Engineer: The target is an MPN domain-containing protein from Brevibacillus, possibly just one domain of it: MTRTVWDEIIRDSLEKRPNETCGLLSGRNGSAQTVWRMENTLKSPVAFAMDPKQIQHVFHEMALRGEHLVGIYHSHPTAPPIPSPEDIAYCRYPEVAYLIVSLASPQPVLGCFRIEGSFARMYPYTVRN

The starting minibinder is: PTKVEEHLESAEEAMEVIDESRLTDEERRLARRLRDLLERVVREATLDDVREAEEVASEAYDRAIESKADLPIVWAFKLLRIYFRKVSNELQ

This is the structural model for those sequences.
Amino acid sequence: MTRTVWDEIIRDSLEKRPNETCGLLSGRNGSAQTVWRMENTLKSPVAFAMDPKQIQHVFHEMALRGEHLVGIYHSHPTAPPIPSPEDIAYCRYPEVAYLIVSLASPQPVLGCFRIEGSFARMYPYTVRN
Amino acid sequence: PTKVEEHLESAEEAMEVIDESRLTDEERRLARRLRDLLERVVREATLDDVREAEEVASEAYDRAIESKADLPIVWAFKLLRIYFRKVSNELQ
């Protein structure tokens, strides 16, 4: 992912405190290039959900840009950057990256995972300028 | 509007996203059953009907994940499960 994408995910997460932030990432060749900030319809500090109509709109916009869904992100305002059992249960879309921004520490920490069956597997990511 | 009414309005909005032509036969059956339950719950929310609606939405979500349904449809079933859970919590 680019530095711009990284910074935007972090900024979105900080702006939405104390609620969980969520969003979608799109790009080409599996590289995240565009951040789509989404409304957390639950407005909760411990859970998130996205509006399906907004998702449909964003998918249309991704296609117009020649991009594909490559990731889903959400924030943990007070929890570590590790998917909870609930995150794993709800986020079983196996072909996208799951990014979790933890704001529990003074410095935000981003974890990247894939959900494989009932497990979350940590994956390395790179930030490119 | 009450919290129950707000959650049911949100459930109705999520249901509108579910295009039956994009579903497997099993998912379509579950979606139709879920529509019937939602209509009944909107008219008169009983704990039994709301709990059944949550169970049906949960099954539809699992099937949609397995079939790799369109992401908006997967999230629609997820939200339906969540909103029915919230309604049942209000009715307890």
């Amino acid at each position: 992912m680019t530095r711009t994408v990284w910074d935007e995910i972090i900024r979105d997460s900080l702006e939405k405190r104390p609620n969980e932030t969520c969003g979608l990432l799109s790009g080409r060749n599996g590289s995240a290039q565009t951040v789509w900030r989404m409304e957390n319809t639950l407005k909760s500090p411990v859970a998130f959900a996205m509006d399906p109509k907004q998702i449909q709109h964003v998918f249309h916009e991704m296609a117009l840009r020649g991009e594909h869904l490559v990731g889903i992100y959400h924030s943990h305002p007070t929890a570590p950057p590790i998917p909870s059992p609930e995150d794993i249960a709800y986020c079983r879309y196996p072909e996208v990256a799951y990014l979790i921004v933890s704001l529990a520490s003074p410095q935000p920490v981003l974890g990247c995972f894939r959900i494989e069956g009932s497990f979350a597997r940590m994956y390395p990511y790179t930030v490119r300028n | 509007p009450t919290k129950v009414e707000e959650h049911l309005e949100s459930a109705e909005e999520a249901m509108e996203v579910i295009d039956e032509s994009r579903l497997t036969d099993e998912e379509r059956r579950l979606a139709r059953r879920l529509r019937d339950l939602l209509e009944r719950v909107v008219r008169e929310a009983t704990l039994d009907d709301v709990r059944e609606a949550e169970e049906v939405a949960s099954e539809a979500y699992d099937r949609a994940i397995e079939s790799k349904a369109d992401l908006p449809i997967v999230w629609a079933f997820k939200l339906l499960r969540i909103y029915f859970r919230k309604v049942s919590n209000e009715l307890q």

Where do they meet?

Analyst: The binder's helix 4 lies across a largely hydrophobic target patch that includes F48, A49, M50, P52, I55 and F59. Helix 1 reaches target K53, while helix 3 and the following loop meet target Y90 and R92 through P94. All structures and binding effects here are computed, not measured.

Engineer: What does V17A+K78L+Y83R do to the binder?

Analyst: It is predicted to be damaging, and no reliable pose emerges. In helix 1, V17 rests against target P52, K53 and Q56, while K78 and Y83 only graze the target. Alanine may leave a gap, but no replacement is isolated.

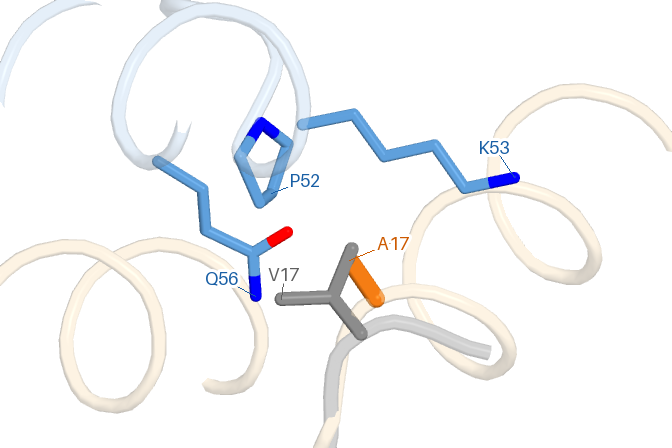
V17A beside target P52, K53 and Q56, with the old side chain gray, the new orange and target residues blue. Throughout, dashed lines are the polar contacts of just the one model drawn; some don't hold up in repeat predictions, and the text doesn't count them.

Engineer: And V17S+S58D+P72E+K78A?

Analyst: This candidate is also predicted to be damaging, with its placement uncertain. Small, polar serine could weaken the packing at 17. Binder P72, against target I55, Q56 and F59, changes too, so the cause stays open.

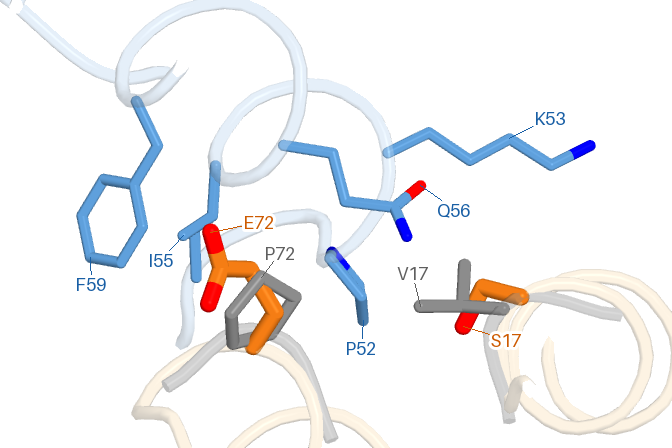
P72E and V17S overlaid on the earlier pose, near target P52, I55 and F59.

Engineer: What about Y61L+K68L+L71M+W75I?

Analyst: The predicted effect is damaging, leaving no dependable pose. Binder Y61 hydrogen-bonds to target Y90's backbone, K68 meets P94, L71 sits against I55, F59 and Y93, and W75 covers F48 through M50 and I55. The replacements are all hydrophobic, but probably cannot match the lost rings and hydroxyl.

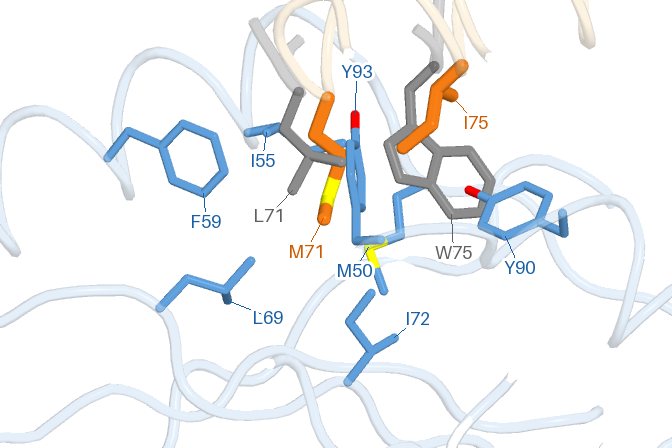
L71M and W75I among target M50, I55, F59 and Y93.

Engineer: How does V17Q fare alone?

Analyst: It is predicted to be damaging by itself, and the docking becomes uncertain. Longer, polar glutamine presumably fits against target P52 and K53 less well than compact valine.

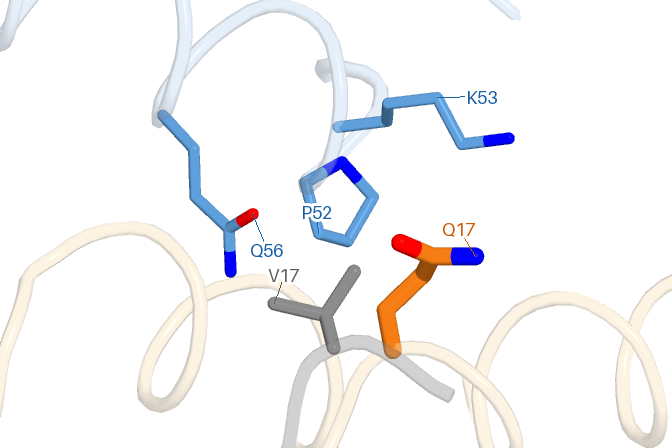
V17Q beside target P52, K53 and Q56.

Engineer: And W75Y?

Analyst: That is predicted to be advantageous, and becomes the working design. Tyrosine keeps target A49, M50 and I55, trading F48 for Y90. Binder K78 gains a hydrogen bond to target F48's backbone and P72 reaches P52, though V17 loses Q56. The smaller ring may let helix 4 settle more snugly.

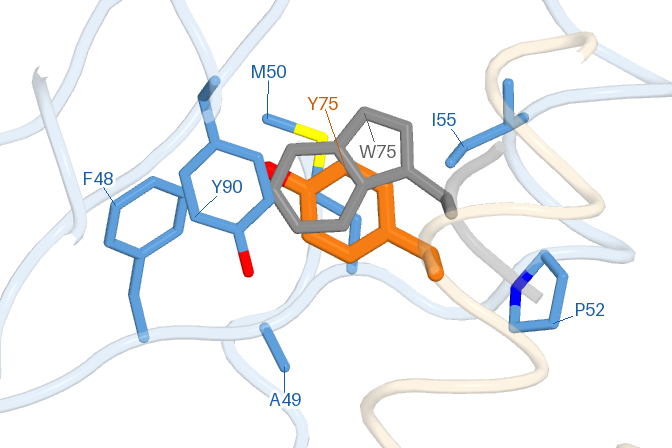
W75Y among target F48, A49, M50, I55 and Y90.

Engineer: From there, what does E16M+V17Y+I65V+Y75P do?

Analyst: It is predicted to be severely damaging, with no trustworthy pose. Methionine cannot keep E16's salt bridge to target K53, tyrosine may crowd position 17, and valine shortens the side chain facing target R92. Proline removes the ring at 75 and probably distorts helix 4.

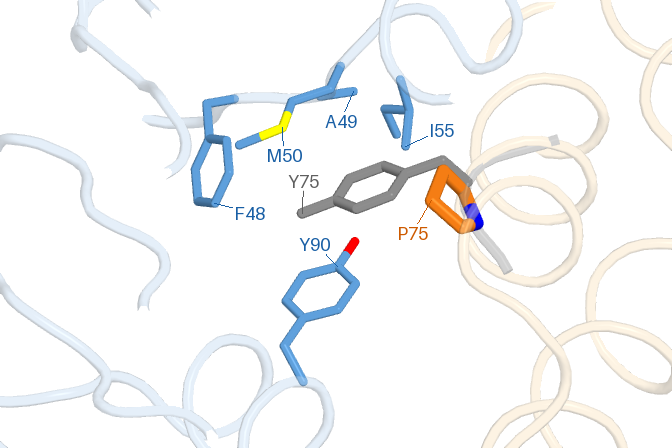
Y75P overlaid on the earlier pose, near target A49, M50, I55 and Y90.

Engineer: How about Y61I+K68V+L71I+Y75I?

Analyst: Predictions make this very damaging, and the arrangement is unresolved. Binder Y61 and Y75 lose the rings that meet target Y90, and valine lacks K68's reach to target R92's backbone. Branching near the backbone may also suit these helices poorly.

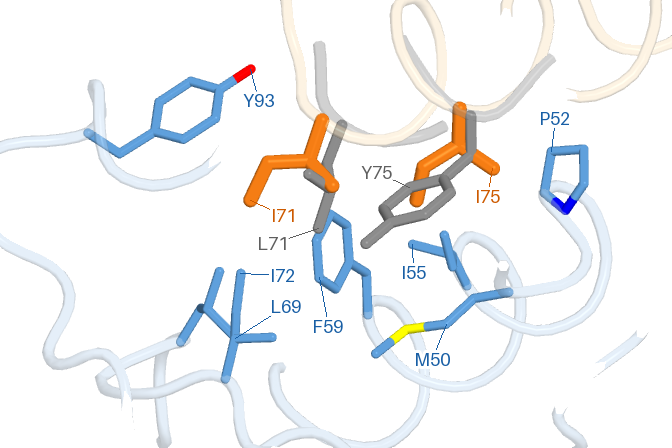
L71I and Y75I overlaid on the earlier pose, near target M50, I55, F59 and Y93.

Engineer: And Y75R+L79A+V87I?

Analyst: This candidate is predicted to be highly damaging and cannot be placed with confidence. Arginine brings charge to a hydrophobic patch, while alanine trims L79's cover of target A49 and P52. Either could contribute. Binder V87 has no consistent contact to lose.

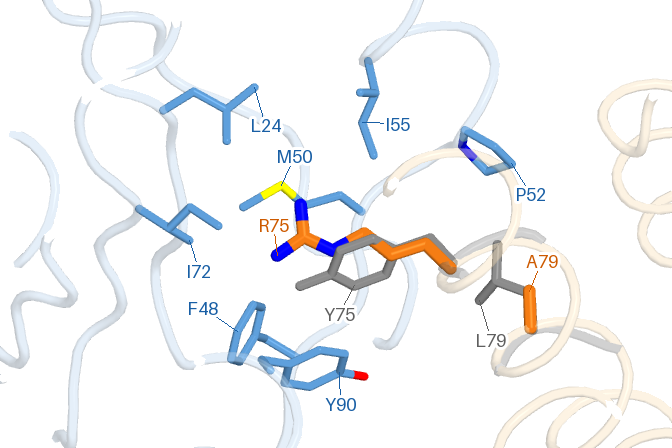
Y75R and L79A overlaid on the earlier pose, near target M50, P52 and I55.

Engineer: What happens with S21D?

Analyst: It is predicted to be tolerated, with about the same result. Neither serine nor aspartate in this binder loop keeps a target contact. The working design retains serine.

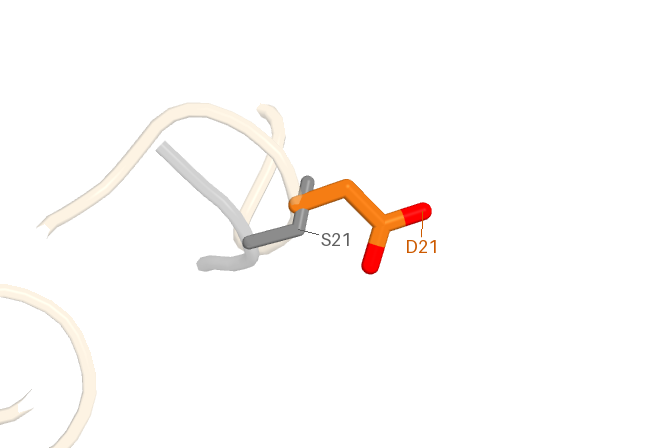
S21D, with no target residue close enough to draw.

Engineer: What of V17H+E66D+Y75M+K78F?

Analyst: The combination is predicted to be strongly damaging, without a credible pose. Binder K78 bonds to target F48's backbone and pairs with target E86, and phenylalanine can do neither. The packing residues at 17 and 75 change as well, so the blame may be shared.

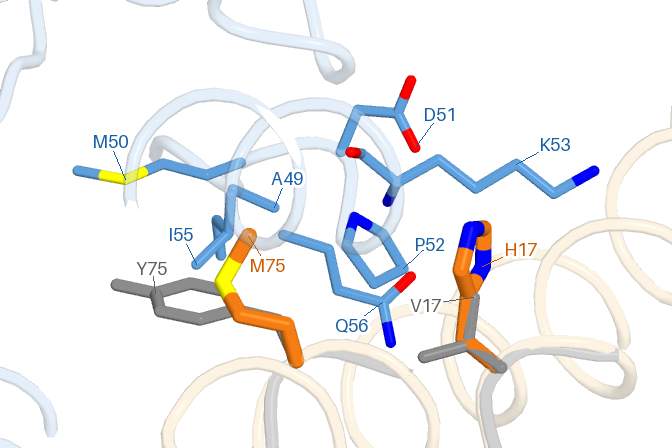
Y75M and V17H overlaid on the earlier pose, near target M50, P52, K53 and I55.

Engineer: And E66Y+D70W+L71Y+K78M?

Analyst: Severely damaging is the prediction, again with uncertain docking. Binder E66 and D70 only brush target R92 and Y93, but L71 nestles among target I55, F59, I72 and Y93, where tyrosine may be too large. Methionine also removes K78's polar bonds.

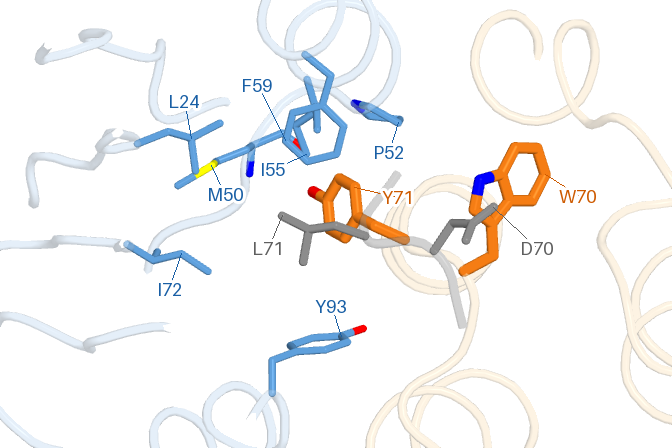
L71Y and D70W overlaid on the earlier pose, near target I55, F59, I72 and Y93.

Engineer: How does R81K do?

Analyst: It is predicted to be tolerated, changing little. Arginine's salt bridge to target E86 gives way to a glancing contact with Y90, while binder Y61 gains a hydrogen bond to Y90's backbone. That bridge seems dispensable, but the working design stays unchanged.

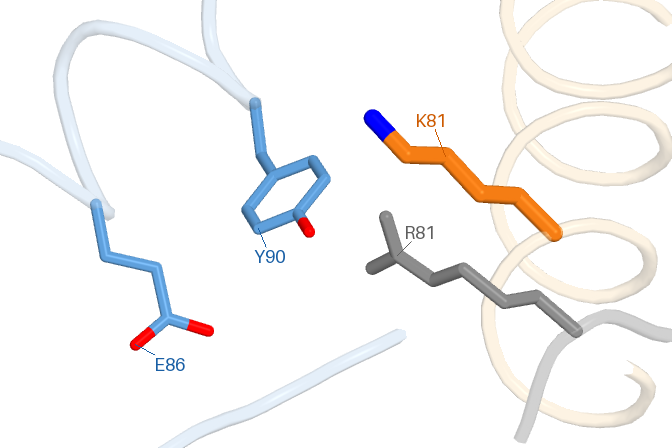
R81K beside target E86 and Y90.

Engineer: What about S21D+K68R+L79M+R81K?

Analyst: Together they are predicted to be advantageous, and all enter the working design. Binder R68 keeps the bond to target R92's backbone and adds packing against R92 and P94. M79 holds target P52 and trades A49 for T41. Helix 1 gains contact with target K53 and Q56, while binder P72 loses P52. D21 and K81 make no lasting contact and change little individually, so the longer side chains at 68 and 79 are the likelier contributors.

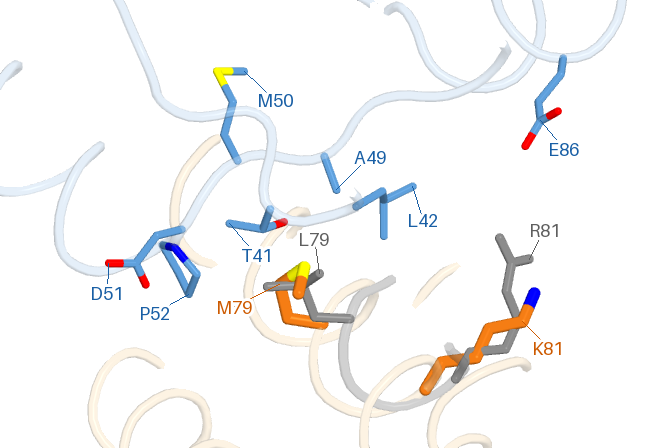
L79M and R81K near target T41, A49, P52 and E86.

Engineer: And E13D+R68E+Y75L?

Analyst: That is predicted to be very damaging, leaving the pose in doubt. Binder E13 only skims target K53, so the other replacements look more suspect. Glutamate cannot donate R68's hydrogen bond, and leucine lacks Y75's flat face against target A49, M50 and I55.

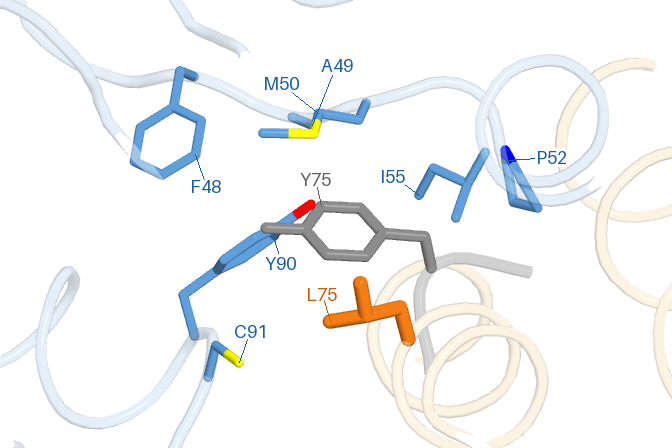
Y75L among target A49, M50, I55 and Y90.

Engineer: How does V17F+D70V+Y75H+K78R fare?

Analyst: It is predicted to be highly damaging, with no convincing placement. Phenylalanine may crowd target P52 and K53, and histidine offers a smaller, more polar ring at 75. Arginine keeps the charge at 78 but changes the shape beside target F48. Their effects cannot be separated.

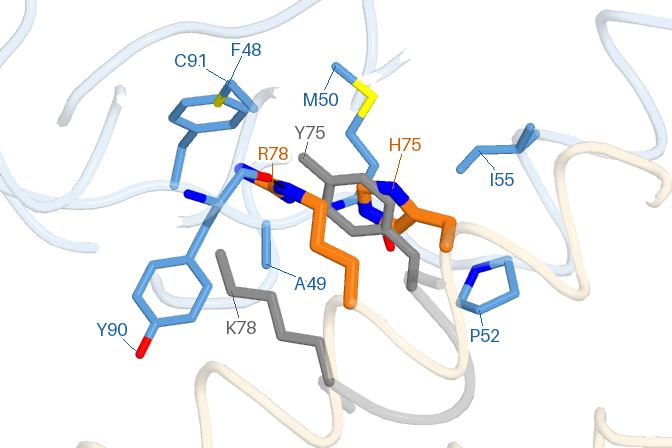
Y75H and K78R near target F48, A49, M50 and I55.

Engineer: What does D62E+P72E+I82V do?

Analyst: This candidate is predicted to be advantageous and becomes the working design. Binder E72 lies against target I55, Q56 and F59, as proline does, and V82 keeps target L42. Position 62 still has no regular contact, and K78 loses its bond to target F48, so the contacts do not explain the gain. P72E also appears in a damaging candidate, which may therefore owe its outcome to the accompanying replacements.

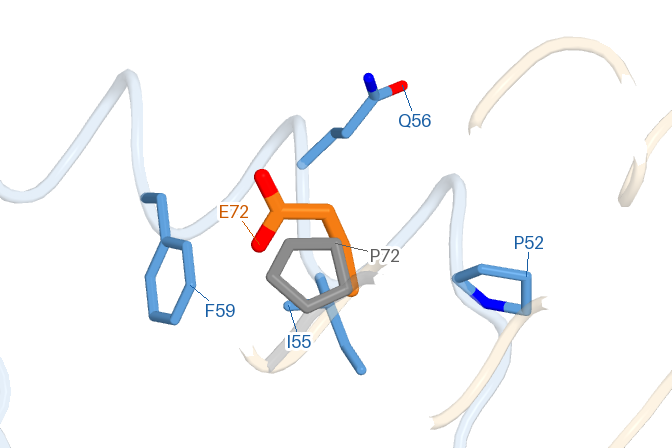
P72E beside target P52, I55, Q56 and F59.

Engineer: Which design is best overall?

Analyst: That one, carrying S21D+D62E+K68R+P72E+W75Y+L79M+R81K+I82V. It is predicted to be far better than the start, with a confidently modelled interface. Its sequence is: PTKVEEHLESAEEAMEVIDEDRLTDEERRLARRLRDLLERVVREATLDDVREAEEVASEAYERAIESRADLEIVYAFKMLKVYFRKVSNELQ

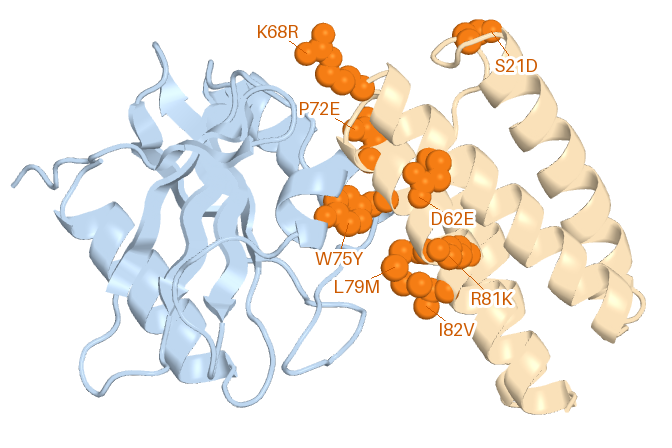
The final complex, target pale blue and binder pale orange, with side chains that differ from the start as orange spheres.

Engineer: What does this target want from a binder?

Analyst: The predictions favor a closely fitted helix 4: leucine at 71 against target I55, F59 and Y93, tyrosine at 75 over A49, M50 and I55, and alanine at 76 with methionine at 79 against P52. Glutamate fits at 72, lysine at 78 and valine at 82. On one flank, they favor compact V17 against target P52 and E16 paired with K53. On the other, they favor I65 and a long, basic side chain at 68 beside target R92.

They argue against glutamine at 17, and against combinations that replace V17 or L71, strip K78's charge, or put histidine or a nonaromatic residue at 75. Those broader warnings rest on grouped replacements, so they are less certain than the individual predictions for V17Q and W75Y.